Engineer: The site on our target, a DUF5069 domain-containing protein from Verrucomicrobiota, mixes aromatic and aliphatic side chains with charged ones. How does a minibinder cover the greasy parts without leaving buried charges unpaired?

The target sequence is MSTTLEYKDLTKEAPRSPRERLGGYILLARAIDKGRATLAGKNGEYHFDCPLDNYLFGFKEVKGADVKALLEKGATDEEIVAWFNTNGATKTPEEIAEFGKNVEGYRPYDDPEKRDWFVGEATKSGLDPAKVTLFDWLEVDDKQSYQS

Our starting binder, 87 residues long, is QKMTKEEAKKAFKSFSPTERRLLFRFLFRGAPSSNEEIKEAYKRVIAKDSGSSSESSVSEEAAQRFLEVYQYFVYLFFGGSSEEEEQ

Analyst: We can judge each mutant against the parent, the best design so far. Every structure and binding outcome here is computed, not measured.

Engineer: Does the binder's Leu27Gly/Phe28Gly pair tend to improve or spoil binding?

Analyst: It tends to spoil predicted binding. In the binder's second helix, Leu27 rests against target Trp117, and Phe28 against target Leu134, Trp137 and Leu138. The glycines only graze the target. Lost hydrophobic burial and a floppier helix are plausible causes, though neither substitution is isolated.

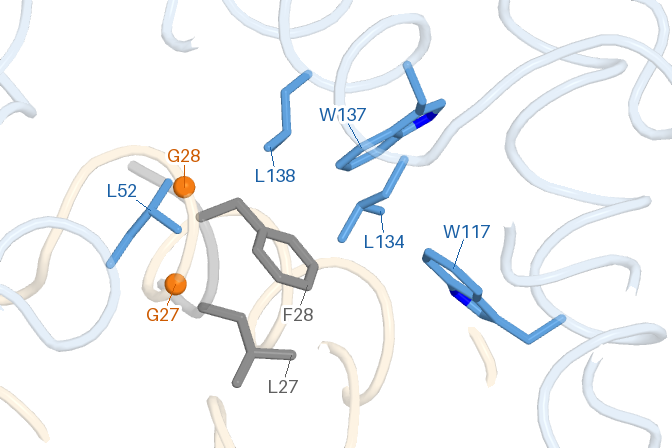
Leu27Gly/Phe28Gly near target Trp117, Leu134, Trp137 and Leu138, with old side chains gray, new ones orange and target residues blue. Throughout, dashed lines are the polar contacts of just the one model drawn; the text follows the consensus of the predictions, so the two can differ.

Engineer: Is binding worse or better with Arg29Asn/Phe77Leu?

Analyst: Worse, in the prediction. Binder Arg29, also in helix two, forms salt bridges with target Glu45 and Asp141 and a hydrogen bond with Ser145. Short, neutral asparagine loses these. In the fourth helix, Leu77 keeps the phenylalanine's contacts with target Lys114 and Trp117 but loses Tyr106. Either change could contribute.

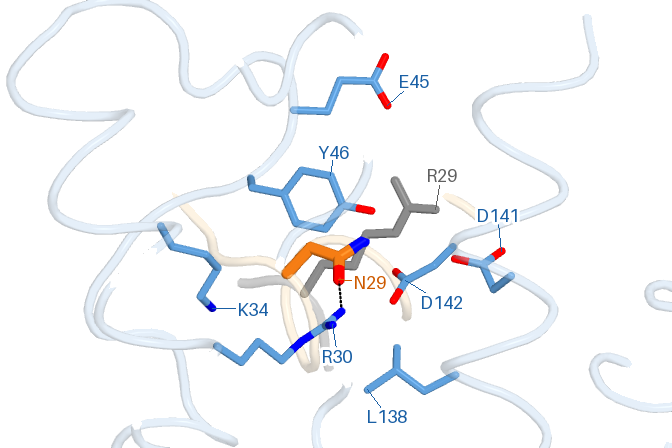
Arg29Asn near target Glu45, Tyr46 and Asp141.

Engineer: Does Arg25Glu/Arg29Glu impair binding?

Analyst: Yes, modelled binding is impaired. Both binder arginines pair with target Glu45 and Asp141. Now Glu25 sits near target Glu45, and Glu29 near target Glu45, Asp141 and Asp142, so repulsion probably replaces attraction.

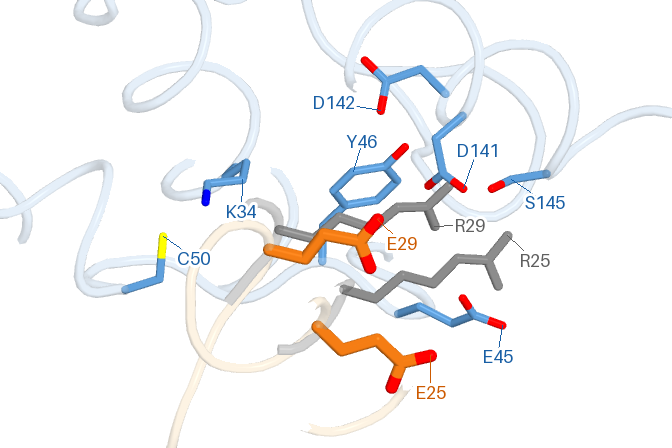
Arg25Glu/Arg29Glu near target Glu45, Asp141 and Asp142.

Engineer: Is the Phe12Ala/Arg29Lys mutant worth pursuing?

Analyst: Not for binding, which is predicted to be about the same. In the first helix, Ala12 gives up most of the phenylalanine's contact with target Trp117. Lys29 keeps the links to target Asp141 and Ser145, suggesting that another long cation can serve here. The starting design remains the parent.

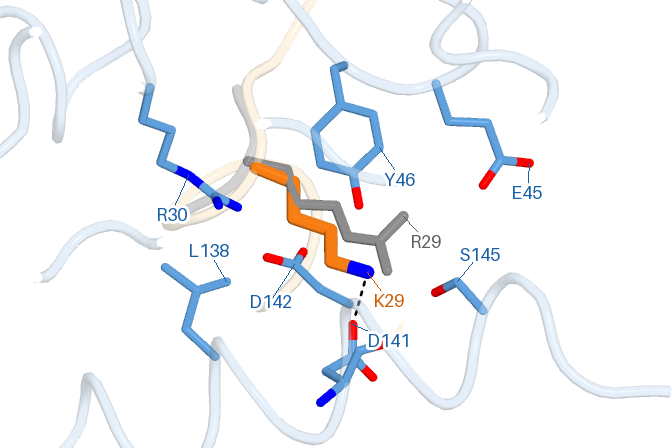
Arg29Lys near target Glu45, Asp141 and Ser145.

Engineer: Does Phe12Tyr/Leu27Val cost us anything in binding?

Analyst: No, it gains predicted binding and becomes the parent. Tyr12 still lies against target Trp117, and its hydroxyl allows a new hydrogen bond to that residue's backbone. The smaller Val27 leaves Trp117 and just brushes target Pro51 and Leu52. The gain belongs to the pair.

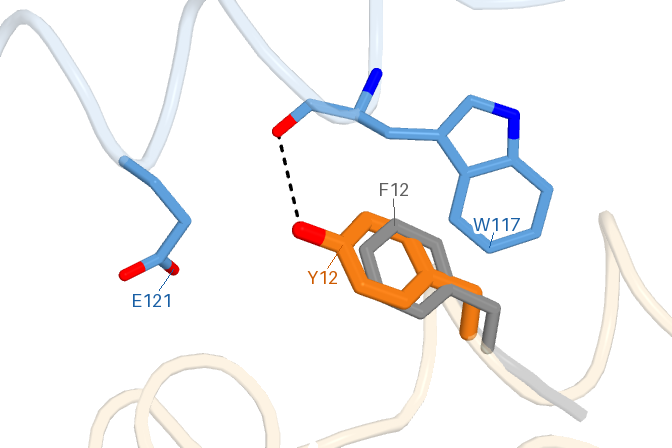
Phe12Tyr beside target Trp117 and Glu121.

Engineer: Does Pro17Lys/Phe28Ile tend to improve or spoil binding?

Analyst: It spoils predicted binding badly. Binder Pro17, in helix two, makes a backbone hydrogen bond to target Lys124, which Lys17 hardly reaches. Ile28 keeps the phenylalanine's contacts with target Leu134 and Trp137 and adds Leu138. A branched side chain may fit less well than a flat ring, or losing the rigid proline may matter.

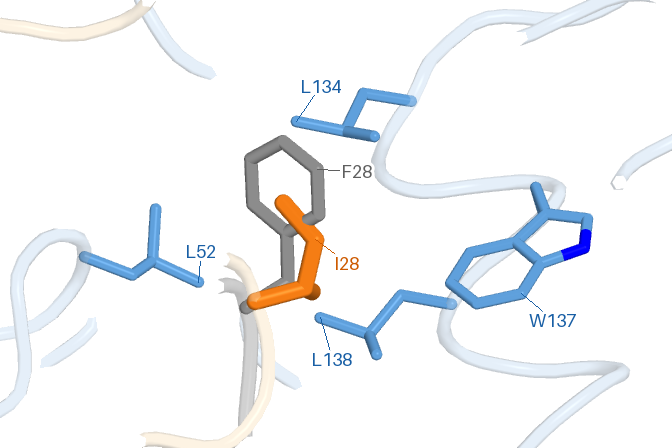
Phe28Ile near target Leu134, Trp137 and Leu138.

Engineer: Is binding worse or better with Glu60Asp?

Analyst: Neither; the prediction is essentially unchanged. Both acids, in the binder's fourth helix, lack lasting target contact. Binder Tyr12 loses its hydrogen bond, which hints that this bond is dispensable.

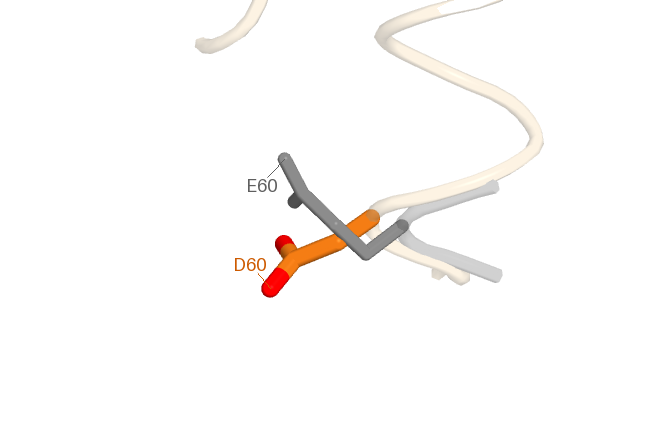
Glu60Asp, with no target residue close enough to be drawn.

Engineer: Does Arg29Leu/Phe78Leu impair binding?

Analyst: Yes, it is expected to. Leu29 keeps contact with target Tyr46 and the backbone of His47, but cannot bond to Asp141 or Ser145 as arginine does. In helix four, Phe78 covers target Pro51, Leu52 and Tyr55, and the smaller leucine misses Leu52. Both losses may count.

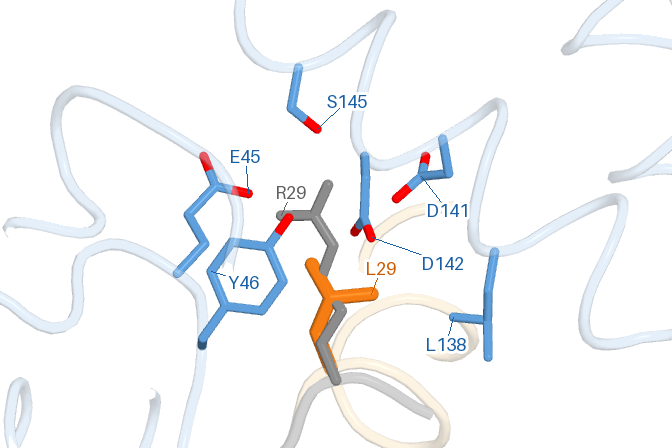
Arg29Leu near target Tyr46, Asp141 and Ser145.

Engineer: Is the Arg29Asp mutant worth pursuing?

Analyst: No, it is predicted to bind worse. Aspartate finds salt bridges with target Arg30 and Lys34, but loses Asp141 and Ser145 and sits near the like-charged Asp142. This substitution stands alone, so position 29 matters in itself, apparently through pairing with the target's acids.

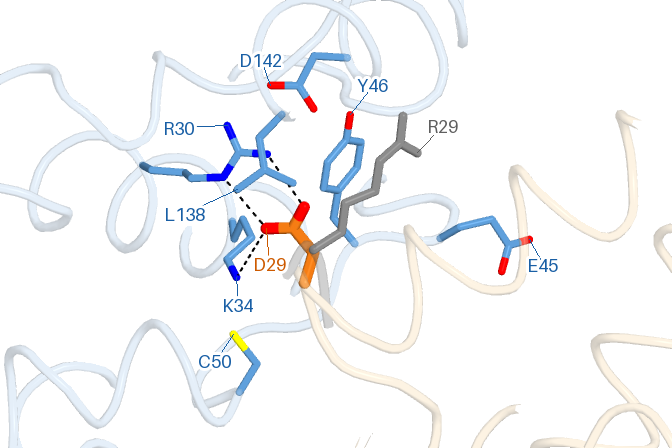
Arg29Asp near target Arg30, Lys34 and Asp142.

Engineer: Does Pro32Ser cost us anything in binding?

Analyst: No cost; computed binding holds. Binder Pro32, in a loop, leans on target His47, whereas serine only skims it. That contact seems to contribute little, and the parent stays.

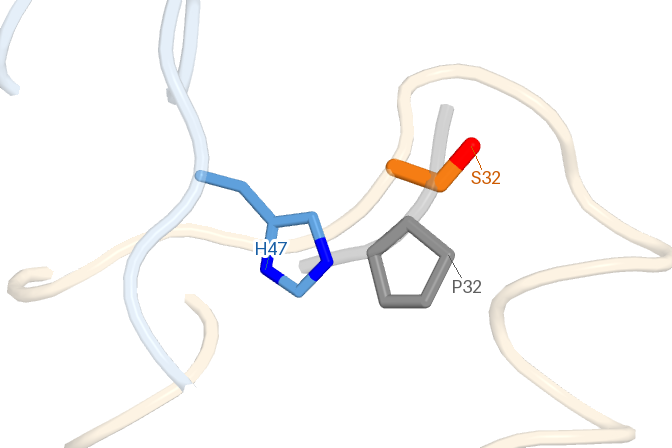
Pro32Ser beside target His47.

Engineer: Does Arg25Asn/Phe73Tyr tend to improve or spoil binding?

Analyst: It seems to do neither in the prediction. Asn25 trades the arginine's bonds with target Asp141 and Ser145 for a hydrogen bond to Glu45. In helix four, Tyr73 loses the phenylalanine's contact with target Trp117. Binder Phe28 and Arg29 gain contacts, which may compensate.

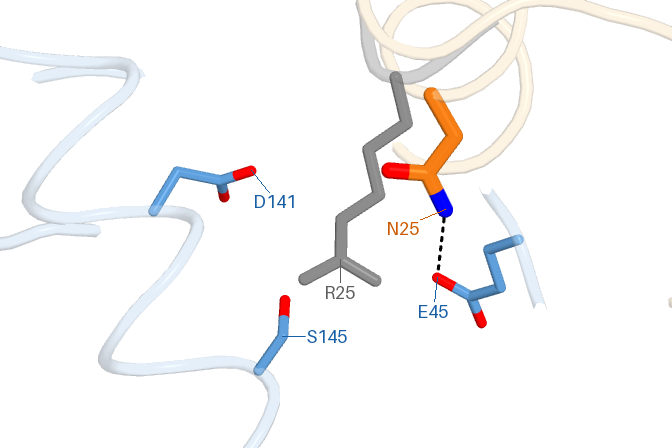
Arg25Asn near target Glu45, Asp141 and Ser145.

Engineer: Is binding worse or better with Phe78Trp?

Analyst: Predicted binding is worse. Tryptophan meets the same target residues as phenylalanine, Pro51, Leu52 and Tyr55, so those contacts don't explain the drop. The larger ring may fit this patch less comfortably.

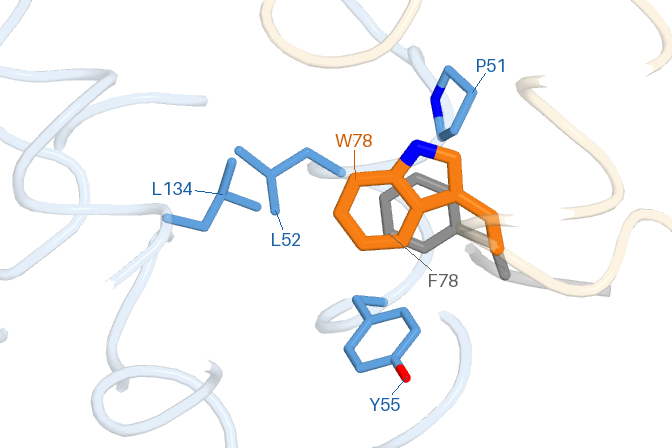
Phe78Trp near target Pro51, Leu52 and Tyr55.

Engineer: Does Arg25Met/Phe77Val impair binding?

Analyst: No; modelled binding is left about intact, and we keep the parent. Met25 lies against target Glu45, giving up the bonds to Asp141 and Ser145. Val77 exchanges target Tyr106 and Lys114 for Trp117. Evidently neither the charge at 25 nor the ring at 77 is indispensable here.

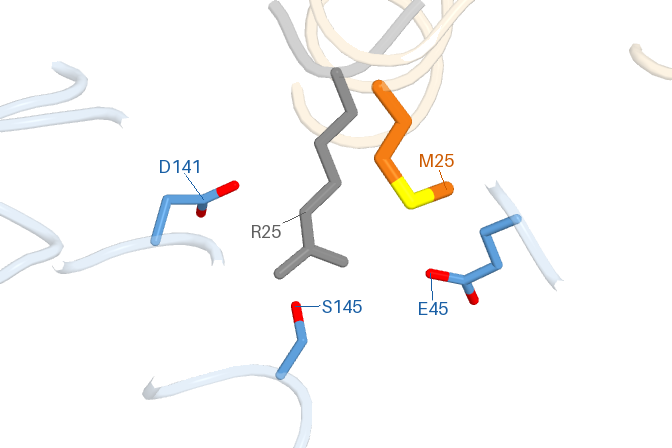
Arg25Met near target Glu45, Asp141 and Ser145.

Engineer: Is the Ile38Arg/Val45Ala mutant worth pursuing?

Analyst: Yes, it is predicted to bind better, and it becomes the parent. Both positions lie in the binder's third helix, with no sustained target contact before or after, so contacts offer no explanation. Arginine and alanine suit helices better than isoleucine and valine do, so the pair might steady the fold.

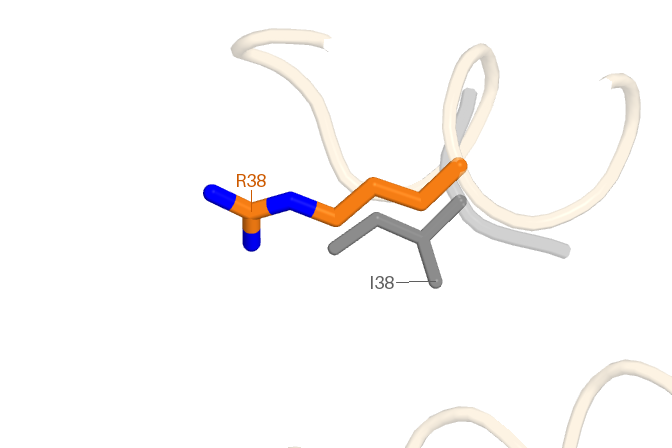
Ile38Arg, with no target residue close enough to be drawn.

Engineer: Does Arg21Tyr/Phe28Met cost us anything in binding?

Analyst: Yes, a great deal of predicted binding is lost. Binder Arg21, in helix two, pairs with target Glu121 and Asp141 and hydrogen-bonds to Ser125; tyrosine only grazes Glu121. Flexible Met28 keeps target Leu134 and Trp137, swapping Leu52 for Trp117 and Leu138. The missing charge, the missing ring or both could be responsible.

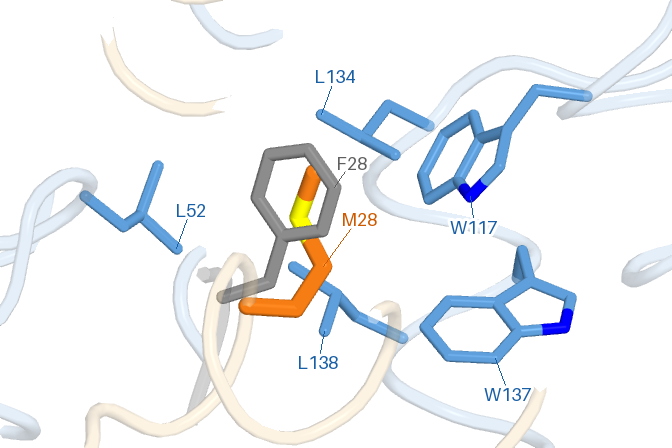
Phe28Met near target Trp117, Leu134, Trp137 and Leu138.

Engineer: Does Arg29His tend to improve or spoil binding?

Analyst: It tends to spoil computed binding. Histidine keeps target Tyr46 and His47, but the salt bridge to Asp141 becomes a hydrogen bond and the Ser145 link disappears. Being shorter and mostly neutral, it probably cannot stand in for arginine as lysine can.

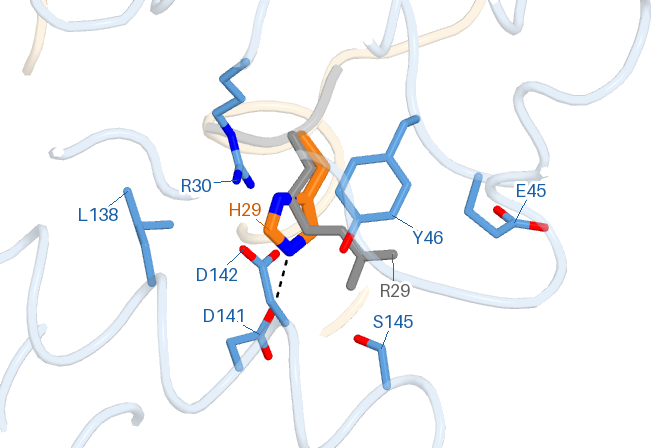
Arg29His near target Tyr46, Asp141 and Ser145.

Engineer: Is binding worse or better with Arg25Asn/Leu76Lys?

Analyst: Far worse, as predicted from the structure. Asn25 loses the salt bridge to target Asp141. Binder Leu76, in helix four, nestles against target Lys114 and Trp117, while lysine holds neither, perhaps because it is repelled by Lys114. Asn25 is tolerated in the earlier mutant, which points toward Lys76, although the parent and the accompanying substitution differ.

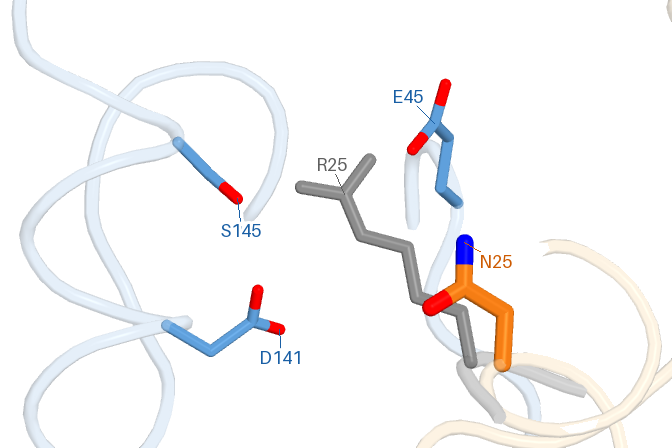
Arg25Asn near target Glu45, Asp141 and Ser145.

Engineer: Does Phe73Leu impair binding?

Analyst: No, it improves predicted binding and is carried forward. Leucine touches target Trp117 just as phenylalanine does. Binder Val69 now reaches that tryptophan too, and binder Lys9 gains a salt bridge to target Asp116, although Tyr12 loses its hydrogen bond. The smaller side chain may let its neighbours settle around the ring.

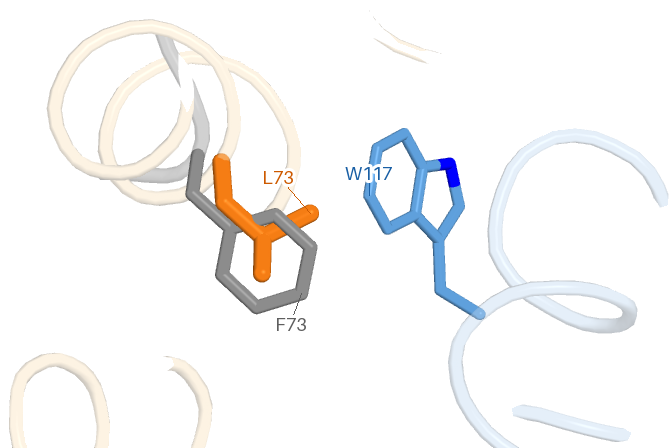
Phe73Leu beside target Trp117.

Engineer: Which design comes out best overall?

Analyst: That last mutant, carrying Phe12Tyr/Leu27Val/Ile38Arg/Val45Ala/Phe73Leu. It is predicted to bind far better than the starting design, with a confidently modelled interface.

Its sequence is QKMTKEEAKKAYKSFSPTERRLLFRFVFRGAPSSNEERKEAYKRAIAKDSGSSSESSVSEEAAQRFLEVYQYLVYLFFGGSSEEEEQ

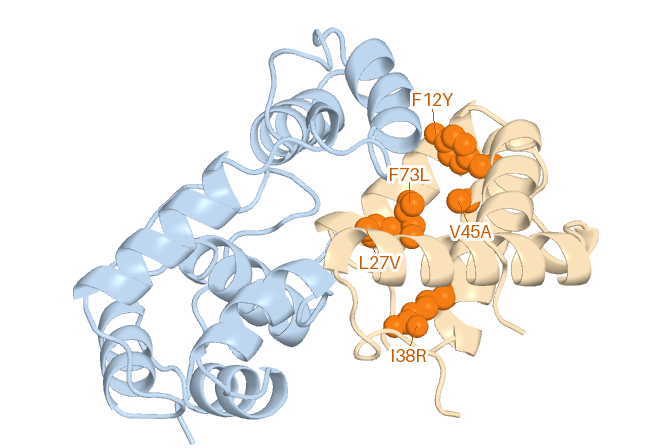
The final complex, with the target pale blue, the binder pale orange and side chains that differ from the start shown as orange spheres.

Engineer: So what does this target want from a binder?

Analyst: The predictions favor a hydrophobic collar around target Trp117, including binder Tyr12, Phe24, Val69, Leu73 and Leu76, with leucine preferred to phenylalanine at 73. They favor keeping binder Phe78 against target Pro51 and Leu52, and Phe28 against target Leu134 and Trp137, though Phe28 is only ever changed alongside another residue.

For the target's acids, they favor a long cation at binder position 29, arginine or possibly lysine, reaching Asp141 and Ser145. Binder Arg21, paired with target Glu121, and Pro17 look worth keeping, on evidence from double mutants only. Binder positions 25, 32 and 77 seem more forgiving, and helix-friendly residues away from the interface may help.

The predictions argue against acidic or neutral replacements at binder position 29 and tryptophan at 78, and, less directly, against lysine at 76 or removing the ring at 28.